A binder for this site on the DUF2325 domain-containing protein from Clostridia has to grip a helical surface on which a few aliphatic side chains lie among charged and polar ones. Covering the greasy parts also takes water away from their polar neighbours, which then need new partners. The binder here is a nanobody (VHH) of 114 residues. All structures and outcomes described come from computational prediction rather than measurement, so real binding may differ.

Target sequence: MSVVIIGGLDRMNSHYKNICKKHGCKSKVFTQPPANFQNQIGNPDLIVVFTKTVAHKMLDVATLKAQRTGTAIKYCHSSSSGALDEVLSEHLAC

Starting design: QVQLQESGGGLVQAGGSLRLSCAASGSISSGNVVGWYRQAPGKQREFVAISLRGLIDYAGSVKGRFTISRDNAKNTVYLQMNSLEPEDTAVYYCNVLIGGRNYWGQGTQVTVSA

The predicted pose of the binder on its target:
């Protein structure tokens, strides 16, 4: 399963990746908007957006991409390791 | 509870133009995702165009020929279709995302003859 994480804190990048790896997921993490962000999201199985710590543009790009392709998207207020762990646990328990 | 009604479909010759309209029974704003999808006979429904707050994206097959727009004061979404090709023949569906819910119209038939 592939996960794209959008927002959060730069210093937490490796922590977000490790949490995803713990759940058996491949991940990409975008804490800041790169050039051509819409194309770099790709076609993941899940998009997680940390809404408190995300640039407004990134939120809109993620929302539009998810709607266009029917990709599952989860909006998470907190960008903590625990919040991400909970979101992934809930999603995969299905 | 939001109802969408498409109109403007019909029969047109290749190279022609049509403008589709989608009237919404409820308010839409720039913060609501609006889009157009189409389904040709024997095929799965496919993405055509989508818009959110000035972000616009198109399917590669229609880019440069189709334009999505909206008039939020009239609660109406449009699709301008130029340089139509027989491959554009399909039922076109309007879509709006409001409050986390997707609303769909019943569709309007567009037929492009060679």
């Amino acid at each position: 399963m592939s996960v794209v994480i959008i927002g959060g804190l730069d210093r937490m990048n490796s922590h977000y990746k490790n949490i995803c790896k713990k759940h058996g997921c491949k991940s990409k993490v975008f804490t800041q908007p790169p050039a051509n962000f819409q194309n770099q999201i790709g076609n993941p199985d899940l998009i997680v957006v940390f809404t408190k710590t995300v640039a407004h543009k990134m939120l809109d790009v993620a929302t539009l991409k998810a709607q266009r392709t029917g990709t599952a998207i989860k909006y998470c207020h907190s960008s903590s390791s625990g919040a991400l762990d909970e979101v992934l646990s809930e999603h995969l328990a299905c | 509870q939001v109802q969408l009604q498409e109109s403007g479909g019909g029969l047109v010759q290749a190279g022609g133009s049509l403008r589709l309209s989608c009237a919404a029974s409820g308010s839409i704003s720039s913060g609501n995702v609006v889009g157009w999808y189409r389904q040709a006979p024997g095929k799965q429904r496919e993405f055509v165009a989508i818009s959110l707050r000035g972000l616009i994206d198109y399917a590669g097959s229609v880019k440069g020929r189709f334009t999505i727009s909206r008039d939020n004061a009239k609660n109406t979404v449009y699709l301008q279709m130029n340089s139509l090709e027989p491959e554009d023949t399909a039922v076109y569906y309007c879509n709006v995302l409001i409050g986390g819910r997707n609303y769909w119209g019943q569709g309007t038939q567009v037929t492009v003859s060679a």

Numbering runs sequentially along each chain and follows no antibody scheme. At the start, CDR2 residues I50, L52 and L55 together cover target D60, V61, T63, L64, Q67 and R68. Binder R53 pairs with target D60, and binder D57 with target R68 and Q38. Target Q67 is also ringed by binder V33, Y37, N95, L97 and N102, while framework F47 rests against target R68. Each trial modifies the best design so far, called the reference, and is compared with it.

Trial 1 makes the CDR2 substitution I50N, which is predicted to be better than the reference. The isoleucine lies against target L64, Q67 and R68. The asparagine keeps only the L64 contact but adds a hydrogen bond to that residue's backbone, which suggests that a well-placed polar bond is worth more here than broader nonpolar coverage. N50 is carried forward.

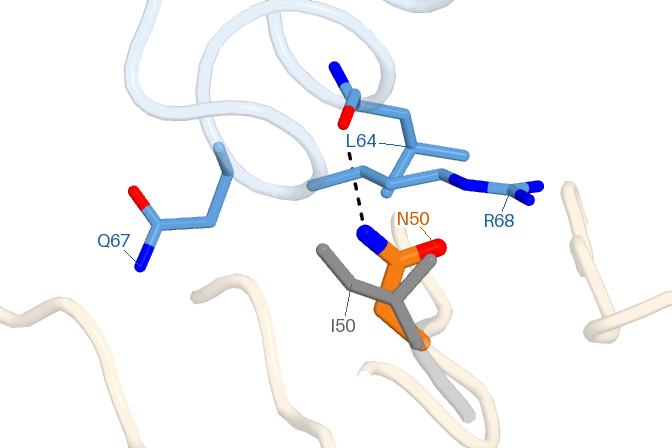
I50N beside target L64, Q67 and R68, with the old side chain in gray, the new one in orange and target residues in blue. Dashes in these pictures mark polar contacts in a single prediction; the discussion ignores those that don't recur across predictions.

Trial 2 tests L52Y in CDR2, and all told the variant is predicted to bind the target far more weakly. The leucine sits against target D60 and T63, whereas the tyrosine variant cannot be placed reliably on the target. The phenol ring may be too large for the space beside the helix.

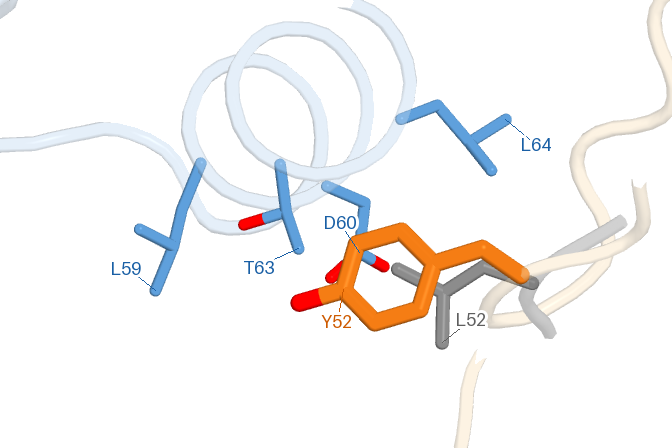
L52Y laid onto the reference pose, with target L59, D60, T63 and L64.

The change in trial 3 is L52F, and the computed verdict is strongly destabilizing for binding. Again the leucine's fit against target D60 and T63 gives way to an uncertain binding mode. Since phenylalanine lacks the hydroxyl of tyrosine, the rigid, bulky ring is the likelier problem.

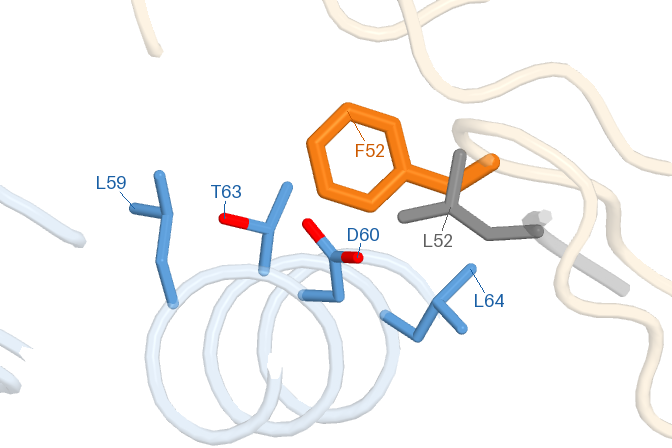
L52F near target L59, D60, T63 and L64.

Trial 4 sets L52N against the reference, and the prediction is worse. The asparagine hydrogen-bonds to target T63 and the D60 backbone and touches L64. Elsewhere, binder V33 gains contact with target T63 and Y37 engages target Q67 further, while N102 loses its bond to Q67. The new bonds apparently do not repay that loss and the removal of leucine's nonpolar surface, so L52 stays.

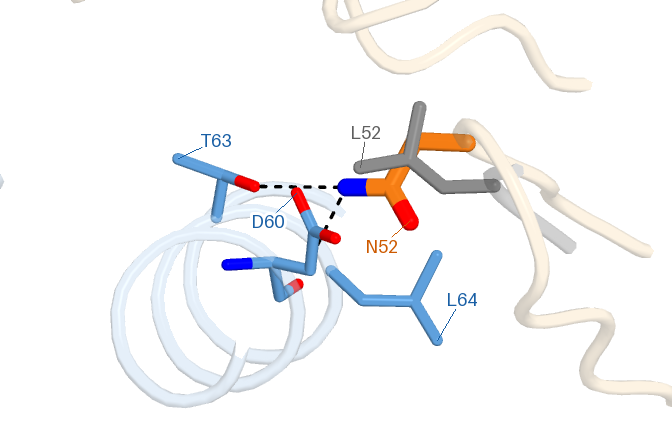
L52N with target D60, T63 and L64.

Trial 5 combines S30D in CDR1 with R53N in CDR2, and overall the variant is expected to bind more strongly. Binder position 53 trades a salt bridge with target D60 for a hydrogen bond and close packing on the same residue, and the backbone of binder I56 gains a bond to target Q38. Position 30 has no lasting contact in either form. The shorter side chain at 53 may let the loop settle closer, but the two effects are not separated. Both substitutions enter the reference.

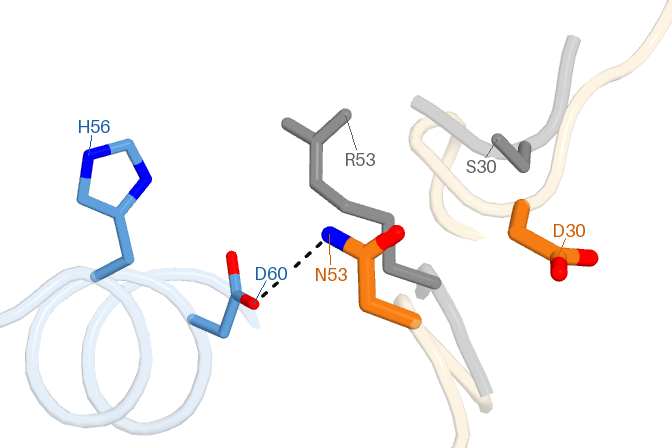
R53N and S30D, with target H56 and D60.

For trial 6 the changes are L55P in CDR2 and N102V in CDR3, predicted together to be strongly destabilizing. In the reference, L55 covers target D60 and V61 and N102 hydrogen-bonds to target Q67; the variant yields no dependable complex. Proline could distort the loop and valine has no side-chain group for that bond, so either may be responsible.

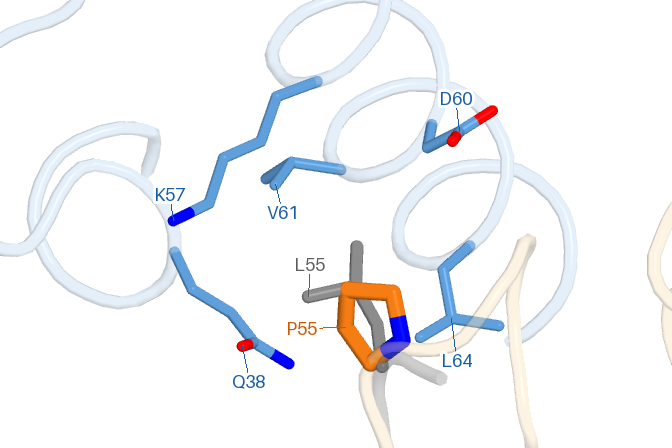
L55P laid onto the reference pose, with target Q38, K57, D60, V61 and L64.

Trial 7 pairs V33S in CDR1 with L52Y and is computed to be far worse than the reference. V33 normally leans on target Q67 and L52 on target D60 and T63, but the variant's placement is unresolved. Tyrosine alone already has a similar effect, so the result says little about serine except that it offers no rescue.

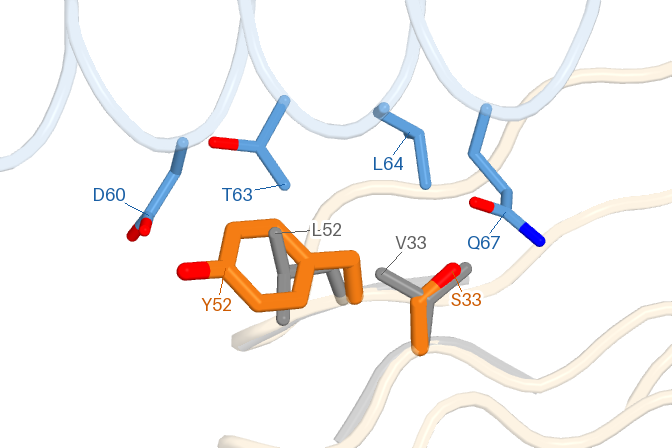
L52Y and V33S laid onto the reference pose, with target D60, T63, L64 and Q67.

In trial 8, the N53Y variant is predicted to bind the target much more weakly. The compact asparagine both touches and hydrogen-bonds to target D60, and with tyrosine no trustworthy arrangement emerges. Tyrosine can also donate a hydrogen bond, but its hydroxyl probably sits too far from the backbone to serve the same role.

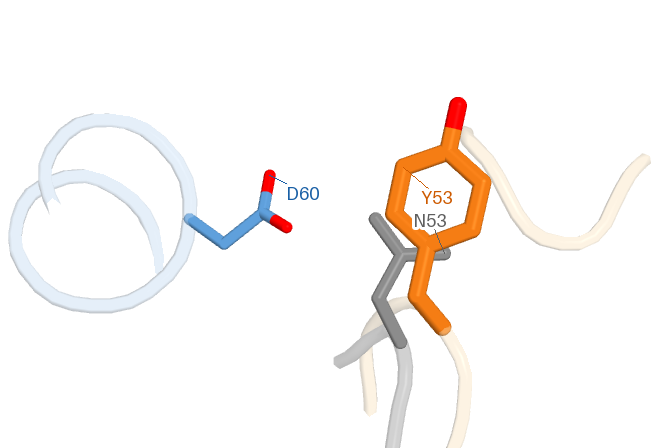
N53Y beside target D60.

Trial 9 brings L52M and N53Q, with a modelled verdict of destabilizing. Methionine keeps the leucine's contacts with target D60 and T63 and adds L64. Glutamine still touches target D60 but no longer hydrogen-bonds to it. That lost bond, or the cost of ordering two more flexible side chains, may outweigh the extra contact, and neither substitution is kept.

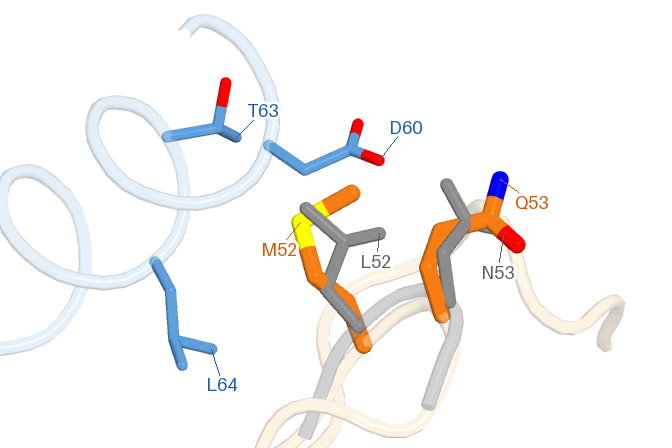
L52M and N53Q with target D60, T63 and L64.

Trial 10 compares V33L, N95T and N102G with the reference, and the predicted result is far worse. All three original residues meet target Q67, V33 from CDR1 by packing and the two CDR3 asparagines by hydrogen bonds. The variant has no well-defined docking, plausibly because so much of the glutamine's surroundings changes at once.

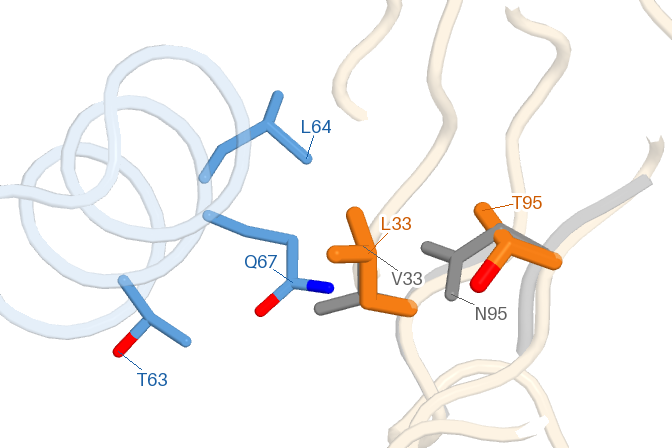
V33L and N95T laid onto the reference pose, with target T63, L64 and Q67.

Trial 11 introduces L55K, and the variant is expected to bind far more weakly. Leucine's contacts with target D60 and V61 have no counterpart that can be modelled with confidence. Although lysine might seem a natural partner for D60, this position appears to need a nonpolar surface, and nearby target K57 could repel the added charge.

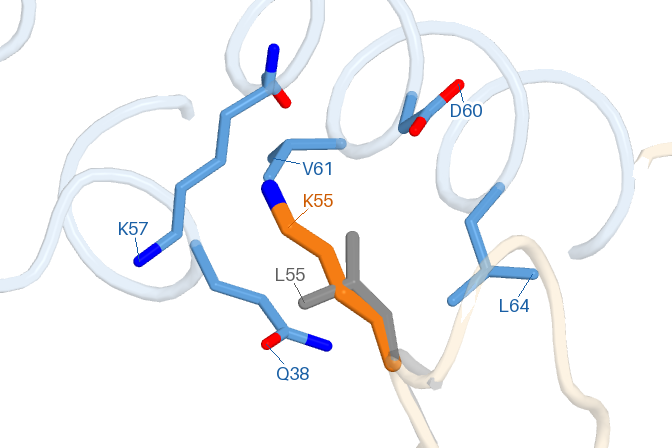
L55K laid onto the reference pose, with target Q38, K57, D60, V61 and L64.

The changes in trial 12 are G54E and L55F in CDR2 and G99R in CDR3, and the predicted verdict is stabilizing for binding. Where glycine makes no steady contact, E54 lies along target K57 and forms a salt bridge with it. F55 keeps the contacts with target D60 and V61 and also reaches K57. Binder N53 stops packing against D60 but retains its hydrogen bond, and position 99 has no consistent partner before or after. Engaging the lysine through both charge and packing is a plausible source of the gain, though no substitution is isolated. All three are carried forward.

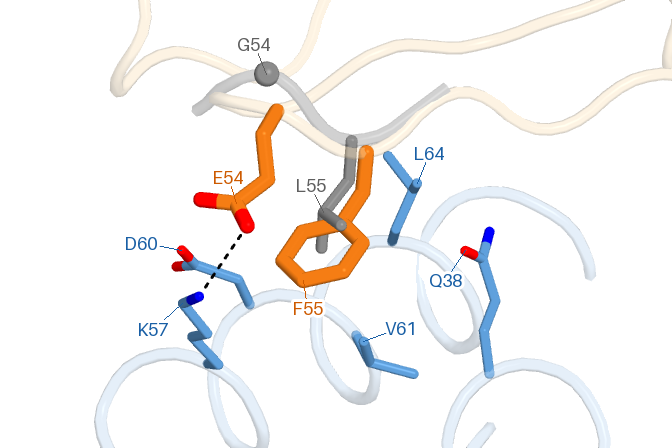
L55F and G54E with target Q38, K57, D60, V61 and L64.

Trial 13 makes N50L, I56L and A59G in CDR2, and against the reference it is computed to be far worse. Beforehand, N50 bonds to the backbone of target L64, the I56 backbone bonds to target Q38, and A59 only grazes target R68. Afterwards the complex is too uncertain to read. Leucine cannot replace the bond from N50, which fits trial 1, but the other two changes may contribute.

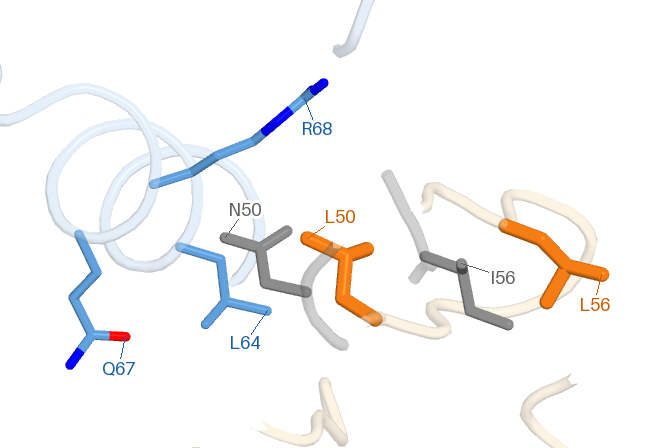
N50L and I56L with target L64, Q67 and R68.

Trial 14 applies N50I, N53R and F55L, and all told this variant is predicted to bind much more weakly. These are the starting residues: I50 spreads over target L64, Q67 and R68 without the backbone bond, R53 bonds to target H56 and pairs with D60, and L55 falls short of target K57. Binder L52 gains contact with target L64, but the E54 salt bridge and the I56 backbone bond both disappear. The loop's interactions seem to depend on one another, and D30, E54 and R99 are not enough to preserve the advantage.

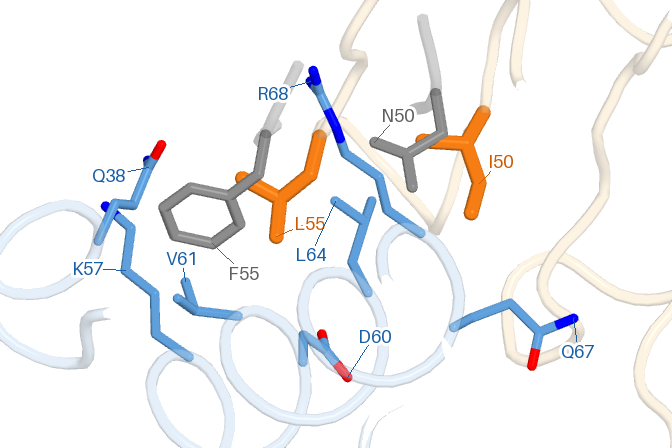
F55L and N50I with target Q38, K57, D60, V61, L64, Q67 and R68.

In trial 15 the change is N53S, and the modelled verdict is roughly neutral for binding. Serine hydrogen-bonds to target D60 as asparagine does, which suggests that a short hydrogen-bond donor matters more than the amide itself. The reference keeps N53.

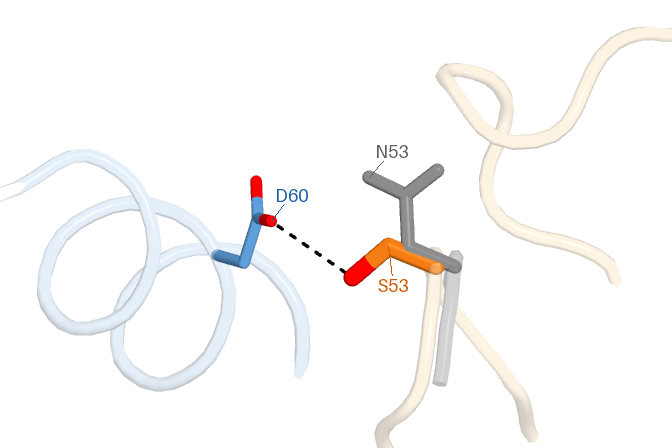
N53S beside target D60.

Trial 16 puts N102Y into CDR3, and the prediction is far worse than for the reference. The asparagine hydrogen-bonds to target Q67, while the tyrosine variant finds no convincing position on the target. This single substitution shows that position 102 is sensitive in its own right, perhaps because a ring crowds the residues around Q67.

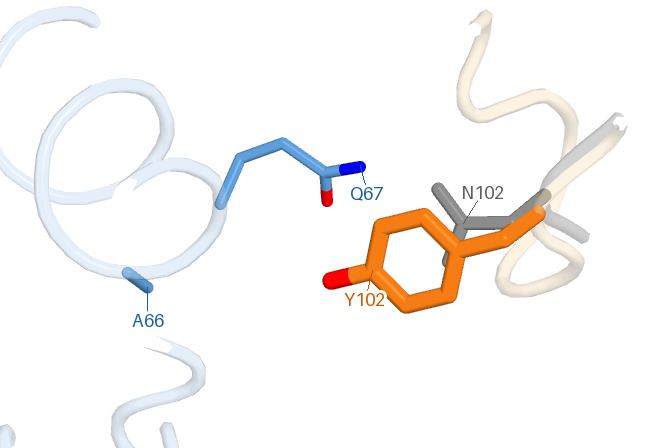
N102Y laid onto the reference pose, with target A66 and Q67.

Trial 17 tests I56T in CDR2, and on balance the variant is expected to bind about as well as the reference. Both residues bond to target Q38 through their backbone, which probably explains why this swap of side chains matters little. I56 is retained.

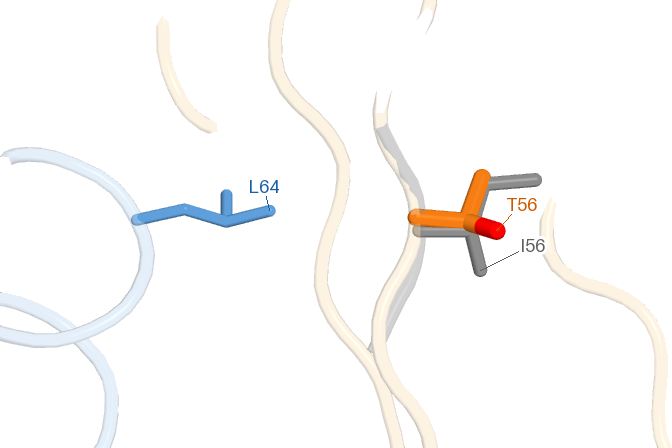
I56T with target L64.

The best design overall is the one from trial 12, carrying S30D, I50N, R53N, G54E, L55F and G99R. It is predicted to be far better than the start, although confidence in its modelled interface is only moderate.

Final design: QVQLQESGGGLVQAGGSLRLSCAASGSISDGNVVGWYRQAPGKQREFVANSLNEFIDYAGSVKGRFTISRDNAKNTVYLQMNSLEPEDTAVYYCNVLIRGRNYWGQGTQVTVSA

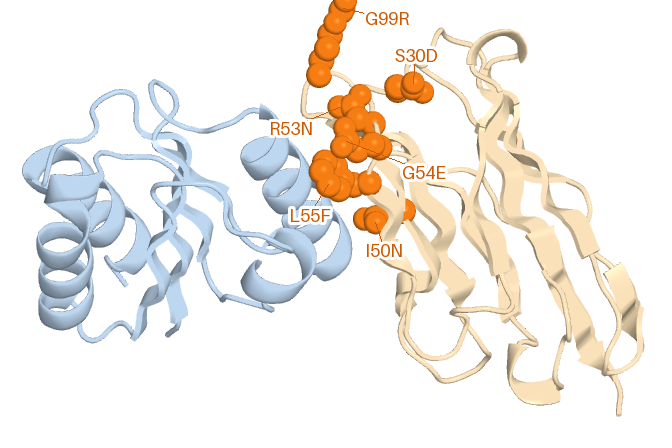
The whole final complex, with the target in pale blue, the binder in pale orange and side chains that differ from the start as orange spheres.

Against this target, the predictions favor a CDR2 that mixes short polar side chains with well-fitted nonpolar ones. Binder position 50 does best with asparagine, which reaches the backbone of target L64, and position 53 with asparagine or serine facing target D60. Position 52 prefers leucine against target D60 and T63. Glutamate at 54 and phenylalanine at 55, introduced together, engage target K57 while keeping V61 covered. Position 56 acts through its backbone and accepts isoleucine or threonine, and binder F47, D57 and Y58 hold target R68, though they are never varied.

The predictions also favor leaving binder V33, Y37, N95, L97 and N102 in place around target Q67, with the most direct evidence for N102. They argue against aromatic rings or asparagine at 52, tyrosine at 53 or 102, and lysine at 55. Proline at 55, leucine at 50 and longer polar residues at 53 are suspect too, but only on the evidence of combined substitutions.